# Substitutions in a minibinder against a LAGLIDADG protein

A proline set in a helix, with a methionine on one side and an arginine on the other, marks the site on this target, a homing endonuclease LAGLIDADG domain-containing protein from Micrococcaceae. The binder has three helices and 77 residues. All structures and binding outcomes here are computed, and none is measured.

Target sequence: MNFNEPDLMFALGVLERDGKFHRPRTAPDGRRRTVVEAILGKRDADKLAAFLGVEARANGSKYSVRVRGTNAEELLTELMPRLSESSQGFAVAAMTRGPQK

Starting binder: HEEEEEEFEEALEDPESLINIFKRIGKRLKNPKDFERMLRFMKRLEKGVSGENRKKFRKLVEEFAKEQAKFLKEKQQ

The two are predicted to dock like this:
Amino acid sequence: MNFNEPDLMFALGVLERDGKFHRPRTAPDGRRRTVVEAILGKRDADKLAAFLGVEARANGSKYSVRVRGTNAEELLTELMPRLSESSQGFAVAAMTRGPQK
Amino acid sequence: HEEEEEEFEEALEDPESLINIFKRIGKRLKNPKDFERMLRFMKRLEKGVSGENRKKFRKLVEEFAKEQAKFLKEKQQ
């Protein structure tokens, strides 16, 4: 996944404010994967979803945008040097494999 | 907040995963400022890594510094 600078900076701003980076223990297929998600207003959700090559899904009056797996890892890898220190910690934690037990 | 701290503490207990993550990040860094930002973060994390993996992590920090220097030379040409 290749990102141009303006799109990356848009994603950075949105995800620093409203993003969650994690490895949920209860995925639908039982596998733990890196997940980047945000719940946003329609305009920001549509723009972020288009940038990431996914679809925004309605979530009440807002919209959910999610990427997972390798695509989520690549996104966080690109964002990493620009994230705040607290977000860098969450991003590293989300990408760490840990025990699969 | 507590879930996020638990995930972070788990990450510190898996230093091989951390090393691989930072190797991937290093391959994608494009300018000396991004290397500087990552080095600053890595040095903070190093304090939480112990044993033989701390030596590996410190070596990776040195590799990042070397790559930064190489990137500066290429930019000057």

Each trial modifies the template, the best design so far, and is compared with it. Substitutions are always in the binder.

## Trial 1: Glu4Val + Ile21Met + Leu29Lys + Phe41Ser

These substitutions are expected to weaken binding sharply. In the template, Glu4 rests on target Phe90, Ile21 on target Met95 and Thr96, Leu29 on target Pro81, and Phe41 on target Gln88, Gly89 and Val92. The variant has no reliable placement. Lost nonpolar surface at 29 and 41 is a plausible cause.

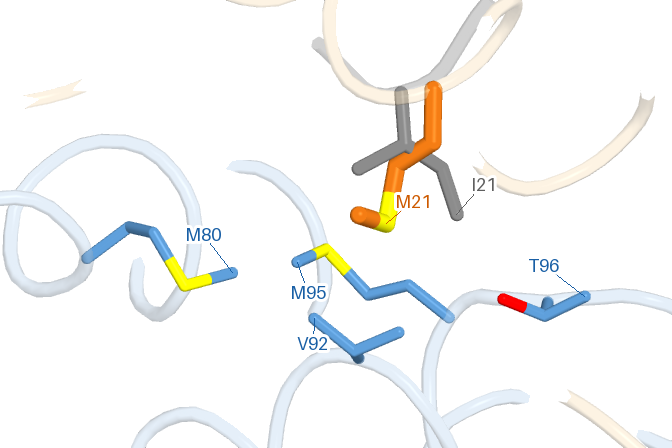
Ile21Met near target Met80, Val92, Met95 and Thr96, with the old side chain gray, the new one orange and target residues blue. Only one of the repeated predictions is pictured each time, with dashes for its possible hydrogen bonds; the text counts only contacts that most of the models share.

## Trial 2: Leu18Ala + Arg44Asn

This pair makes predicted binding weaker. On helix 3, Arg44 packs against target Glu85 and pairs with its charge, whereas neutral Asn keeps only a hydrogen bond. Leu18 merely grazes the target, so Ala may cost more within the binder than at the interface.

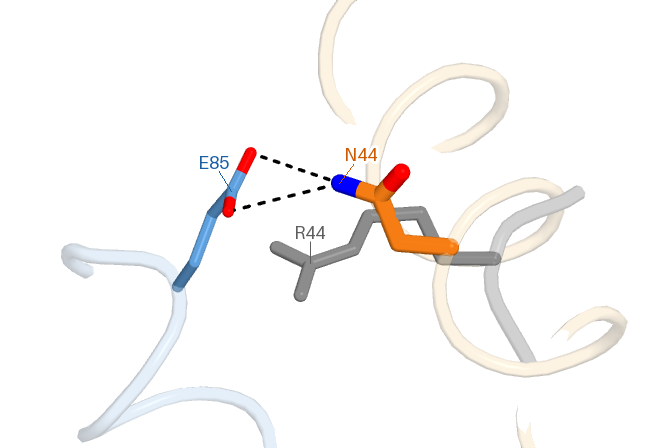
Arg44Asn beside target Glu85.

## Trial 3: Phe8Gln + Ile21Val + Arg28Tyr + Phe41Ala

Predicted affinity declines from the template. Ala41 retains only target Gln88, and Tyr28 touches target Thr77 without the salt bridge from Arg28 to target Glu78. Gln8 shifts from target Gly89 to Phe90 and Ala93, and Val21 adds target Val92. Binder Arg24 and Asp34 also lose their salt bridges, so the damage looks distributed.

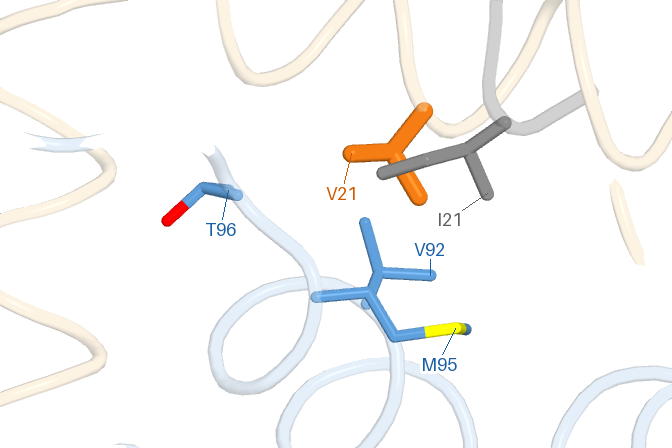
Ile21Val with target Val92, Met95 and Thr96.

## Trial 4: Asp14Asn + Arg28Lys

Against the template, this pair likely ties on predicted binding. In the first loop, Asn14 trades a backbone hydrogen bond with target Gly98 for one with target Arg97. Lys28 keeps target Thr77 but loses its links to target Met1 and Glu78, suggesting that those are dispensable here.

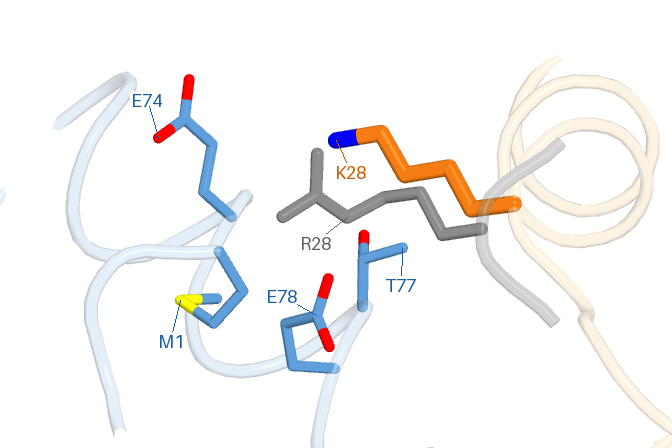
Arg28Lys with target Met1, Glu74, Thr77 and Glu78.

## Trial 5: Ala11Leu + Arg24Leu + Arg28Tyr + Asn31Tyr

The computed verdict is a severely impaired binder, with no dependable bound structure. Ala11 lies against target Ala93 and Thr96, where Leu may not fit. Helix 2 also gives up the arginines that pair with target Glu73 and Glu78. Asn31 only brushes target Arg82.

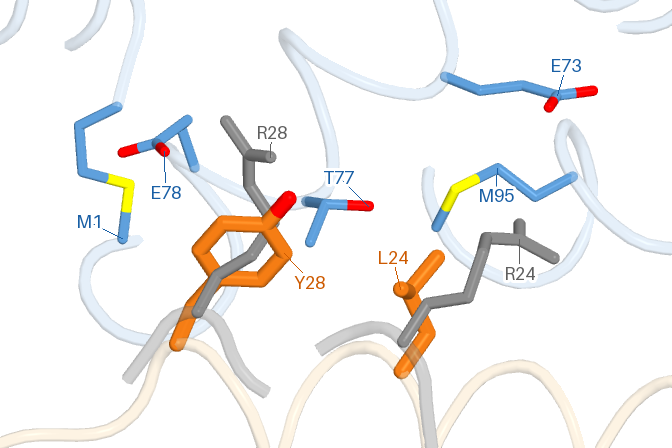
Arg28Tyr + Arg24Leu near target Met1, Glu73, Thr77, Glu78 and Met95.

## Trial 6: Glu7Asp + Ile25Ala + Arg28Ile + Phe41Trp

This set is expected to weaken binding. Ala25 hardly reaches target Thr77 and Met80, which Ile covers, and Ile28 cannot pair with target Glu78. Asp7 gains a salt bridge to target Arg25, while Trp41 exchanges target Gly89 for Met80 and hydrogen-bonds to target Gln88. These gains apparently fail to offset the thinner packing of helix 2.

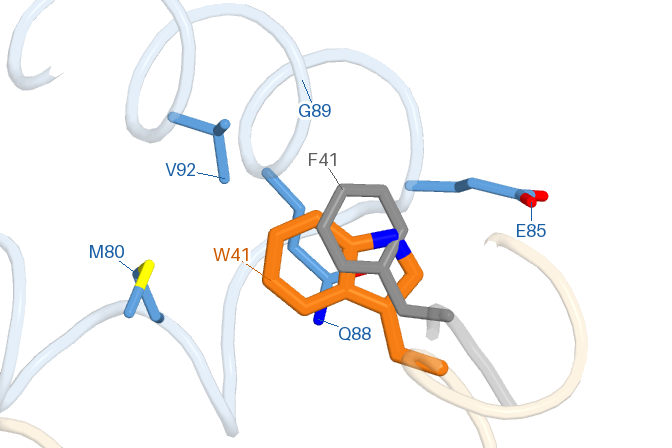
Phe41Trp with target Met80, Glu85, Gln88, Gly89 and Val92.

## Trial 7: Ser17Asp + Lys30Arg

These substitutions make little difference to predicted binding. Like Ser, Asp17 touches target Thr96 and hydrogen-bonds to the backbone of target Arg97, so either short polar side chain seems to serve. Arg30 drops only a marginal contact with target Glu78.

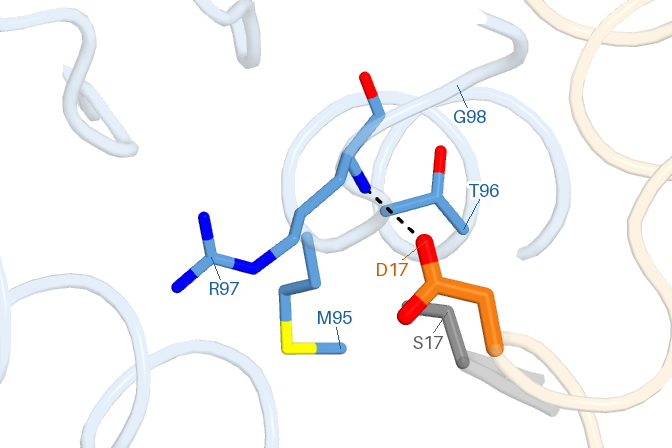
Ser17Asp beside target Met95, Thr96, Arg97 and Gly98.

## Trial 8: Ala11Ile + Ser17Asp + Ile25Leu + Leu29Ala

Predicted affinity falls far below the template, and the complex is uncertain. Asp17 is tolerated in trial 7, which points toward the other three. Branched Ile11 may crowd target Ala93 and Thr96, Leu25 reshapes the side chain over target Met80, and Ala29 offers target Pro81 less surface.

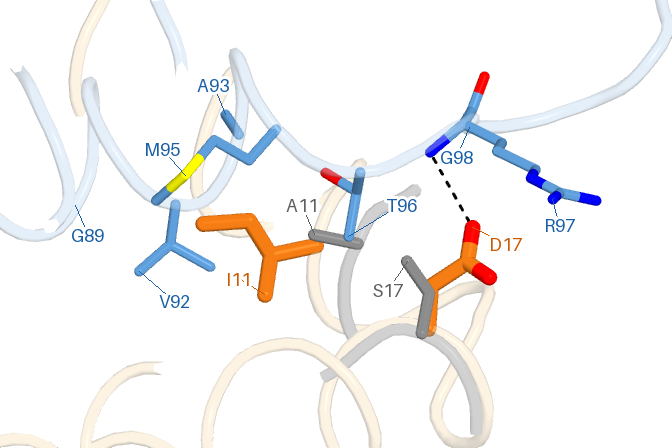
Ala11Ile + Ser17Asp near target Gly89, Val92, Ala93 and Met95 through Gly98.

## Trial 9: Glu10Gly + Asp14Pro + Arg24His + Phe41Pro

This variant likely loses heavily on predicted binding, and it docks unreliably. It removes the side chains that pair with target Arg25 and Glu73, along with those on target Gly98 and Val92. Gly in helix 1 and Pro in helix 3 could also destabilize the binder itself.

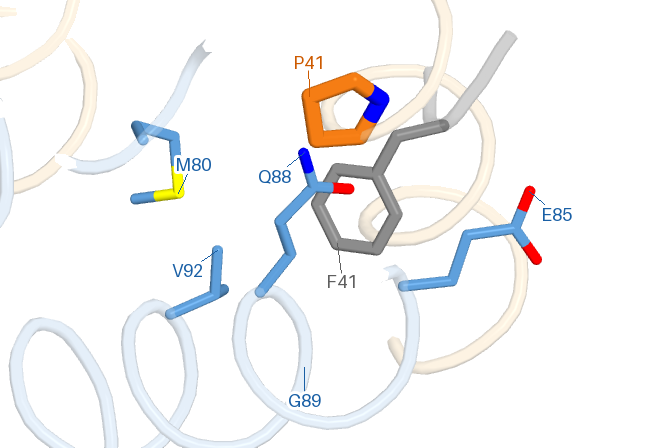
Phe41Pro near target Met80, Glu85, Gln88, Gly89 and Val92.

## Trial 10: Glu10Leu + Leu18Met

The modelled result is an equivalent binder. Leu10 gives up the salt bridge to target Arg25 and leans on target Pro99, while Met18 firms up a faint contact with target Val92. Nonpolar packing may compensate for the charge pair, or that pair may contribute little.

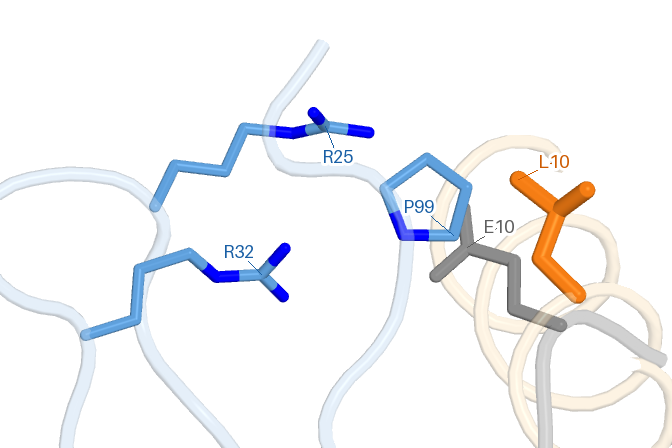
Glu10Leu with target Arg25, Arg32 and Pro99.

## Trial 11: Asp14Glu + Ile25Met

This pair is expected to weaken binding. The longer Glu14 still touches target Gly98 but loses the backbone hydrogen bond. Met25 meets target Thr77 and Met80 just as Ile does, so the contacts do not explain any cost there.

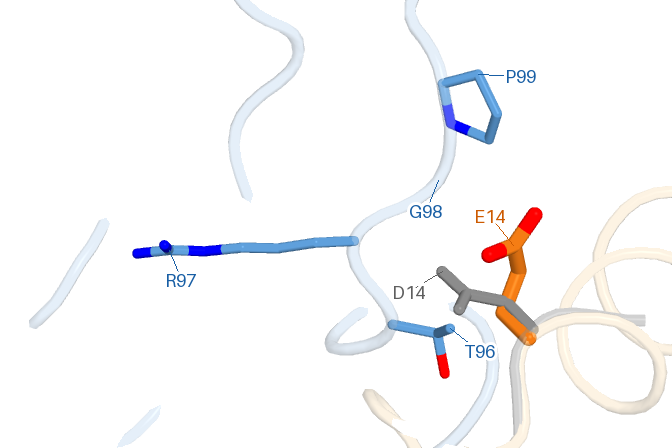
Asp14Glu beside target Thr96, Arg97, Gly98 and Pro99.

## Trial 12: Arg28Pro + Arg37Glu

These substitutions make predicted binding much weaker, leaving no trustworthy complex. Arg37 lies on target Pro81 near the like charge of target Arg82, so an acid looks attractive on paper. Any benefit is hidden: Pro28 may distort helix 2 beside target Thr77 and Glu78, or Glu37 may itself be unsuitable.

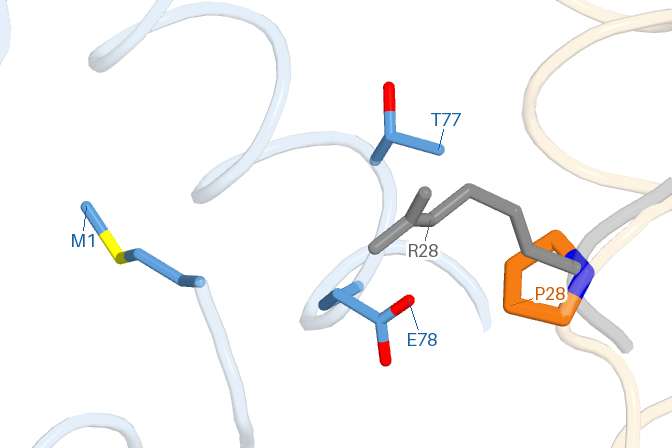
Arg28Pro near target Met1, Thr77 and Glu78.

## Trial 13: Glu4Gln + Asp34Glu

Predicted affinity improves on the template. Gln4 stays on target Phe90 and adds a hydrogen bond to the backbone of target Phe21; an amide can donate such a bond where a carboxylate cannot. Glu34 keeps target Pro81 but loses the salt bridge to target Arg82. Nearby, binder Lys30 pairs with target Glu78, and binder Arg37 bonds to the backbone of target Pro81 and escapes the repulsion from target Arg82. The credit cannot be divided, and both substitutions enter the template.

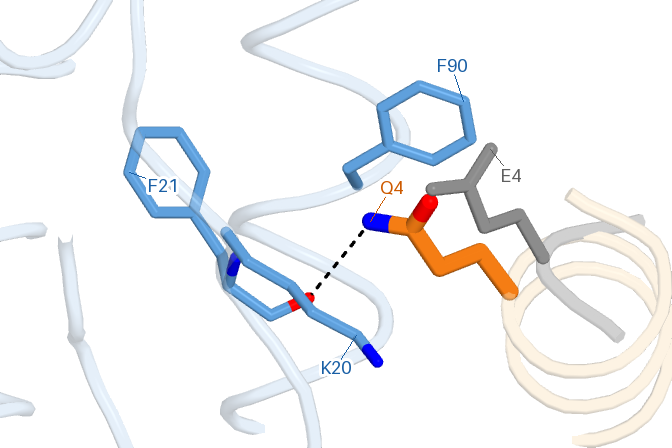
Glu4Gln with target Lys20, Phe21 and Phe90.

## Trial 14: Gln4Val + Arg24Tyr

Against the new template, this pair likely loses on predicted binding. Val4 holds neither target Phe21 nor Phe90, and binder Glu3 and Glu7 let go of the target stretch from Lys20 to Arg23. Tyr24 replaces the salt bridge to target Glu73 with packing on target Thr77. Either polar loss could matter.

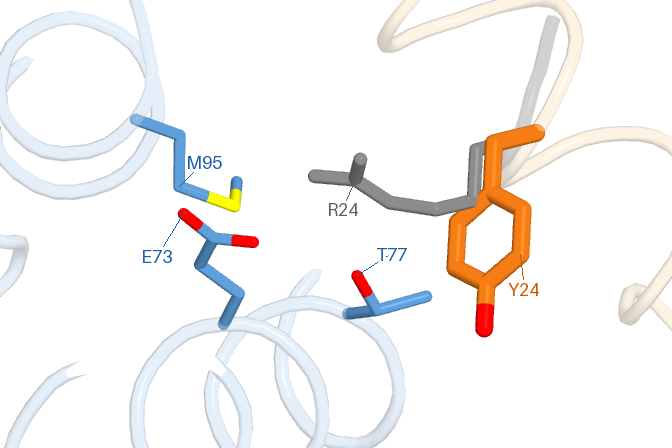
Arg24Tyr with target Glu73, Thr77 and Met95.

## Trial 15: Gln4Ser + Arg24Leu + Leu29Tyr + Arg40Tyr

The prediction is a badly impaired binder with no settled position. Ser4 may be too short to reach target Phe21, Leu24 has no charge for target Glu73, and Tyr29 adds bulk over target Pro81. Arg40 only skims target Glu85 in the template.

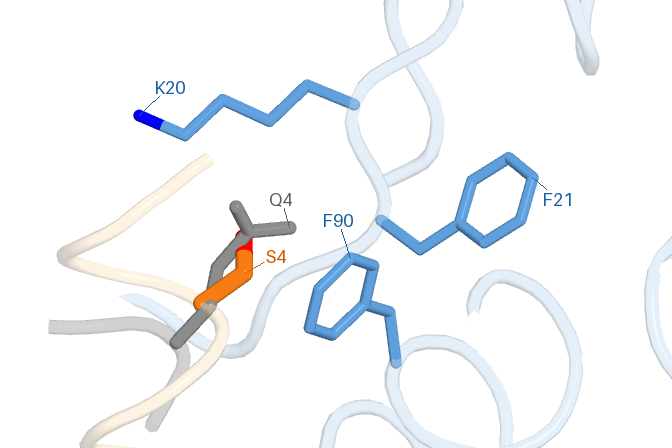
Gln4Ser near target Lys20, Phe21 and Phe90.

## Trial 16: Glu7Lys + Glu34Asn

This pair is expected to weaken binding. Glu7 packs against target His22 and hydrogen-bonds to the backbone of target Arg23. Lys does neither and approaches target Arg32, probably with some repulsion. Asn34 still touches target Pro81, but binder Lys30 loses its salt bridge to target Glu78.

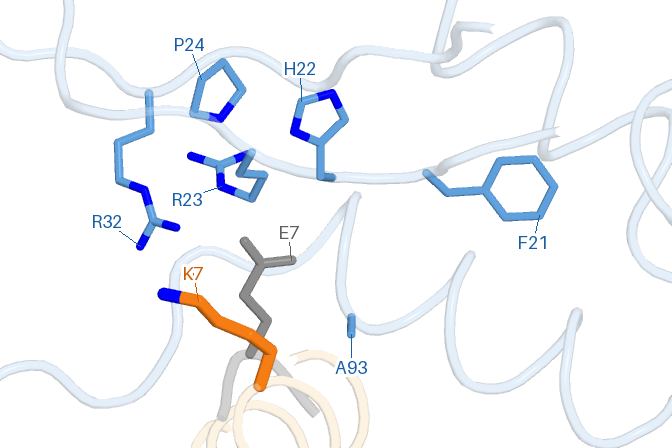
Glu7Lys with target Phe21 through Pro24, Arg32 and Ala93.

## Trial 17: Gln4Ile + Leu18Asn + Arg28Leu + Arg37His

This set makes predicted binding far weaker, and no credible complex forms. His37 probably cannot reach the backbone of target Pro81 and Leu83 as Arg does. Ile4 and Leu28 lack polar groups for target Phe21 and Glu78, and Asn18 puts one near hydrophobic target Val92.

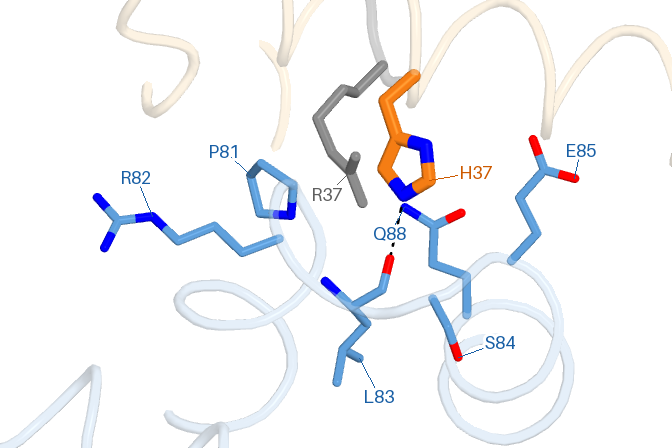
Arg37His near target Pro81 through Glu85 and Gln88.

## Trial 18: Gln4Phe + Phe8Tyr + Arg24Ile + Met38Tyr

Predicted affinity drops steeply, and the binder's placement is unresolved. Phe4 and Ile24 cannot repeat the polar bonds to target Phe21 and Glu73. Tyr8 adds a hydroxyl near target Gly89, and rigid Tyr38 may fit target Met80 and Pro81 less well than flexible Met.

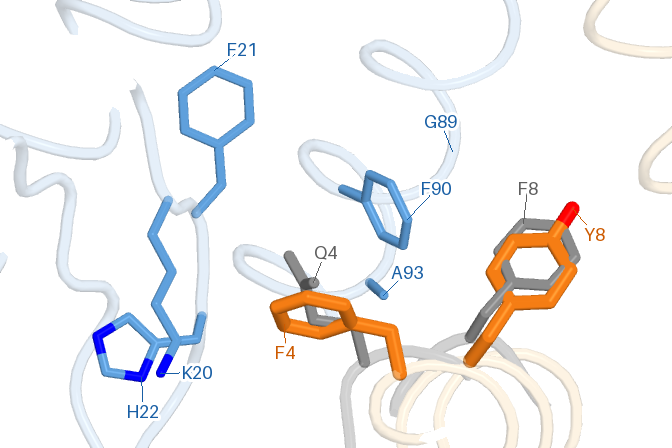
Gln4Phe + Phe8Tyr near target Lys20, Phe21, His22, Gly89, Phe90 and Ala93.

## Trial 19: Asp14His + Ile21Val + Phe22Leu + Lys23Arg

Against the template, this set likely wins on predicted binding. Asp14 by now scarcely meets the target, whereas His14 packs on target Gly98 and Pro99. Val21 keeps target Met95 and exchanges target Thr96 for Val92, which Leu22 touches as Phe does. Position 23 makes no steady contact either way.

Binder Leu18 also settles on target Val92, binder Gln4 reaches target Lys20, and binder Arg28 adds a salt bridge to target Glu74. Closer packing is a reasonable explanation, though no substitution is isolated. All four are kept.

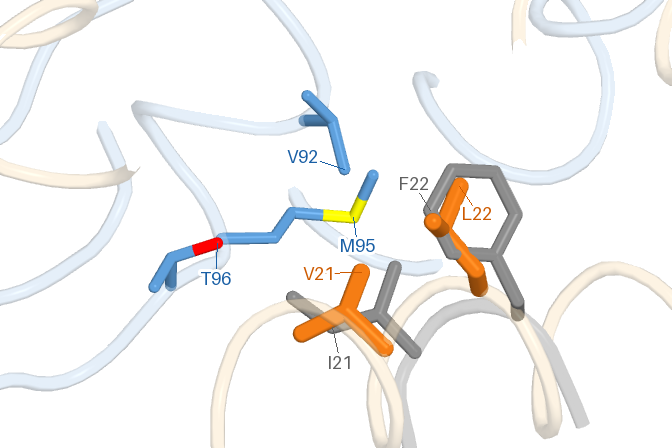
Ile21Val + Phe22Leu with target Val92, Met95 and Thr96.

## The resulting design

The best design carries Glu4Gln + Asp14His + Ile21Val + Phe22Leu + Lys23Arg + Asp34Glu. Its predicted binding is far better than that of the starting binder, and its interface is modelled with confidence.

Final binder: HEEQEEEFEEALEHPESLINVLRRIGKRLKNPKEFERMLRFMKRLEKGVSGENRKKFRKLVEEFAKEQAKFLKEKQQ

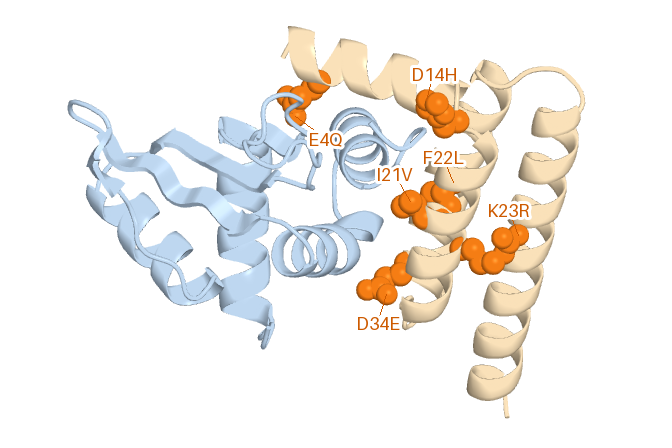
The whole final complex, with the target pale blue, the binder pale orange and side chains that differ from the start as orange spheres.

## What the predictions favor

The predictions favor a nonpolar center. Binder Leu18, Val21, Leu22 and Phe41 surround target Val92, while binder Ile25, Leu29 and Met38 cover target Met80 and Pro81. On helix 1, Phe8 and the small Ala11 lie against target Ala93.

Around this center they favor matched polar groups. Binder Arg24, Arg28, Lys30 and Arg44 pair with target Glu73, Glu74, Glu78 and Glu85, and binder Glu3 and Glu7 face the basic stretch around target His22. Binder Gln4, Ser17 and Arg37 bond to target backbone, and binder His14 rests on target Gly98 and Pro99. Binder positions 10, 17 and 28 accept at least Leu, Asp and Lys respectively, and position 18 accepts Met.

The predictions discourage bulk at binder position 11, small residues at 25 or 41, a positive charge at 7, loss of Gln4 or Arg24, and proline within the helices. Each warning comes from combined substitutions, so none is established for a single residue.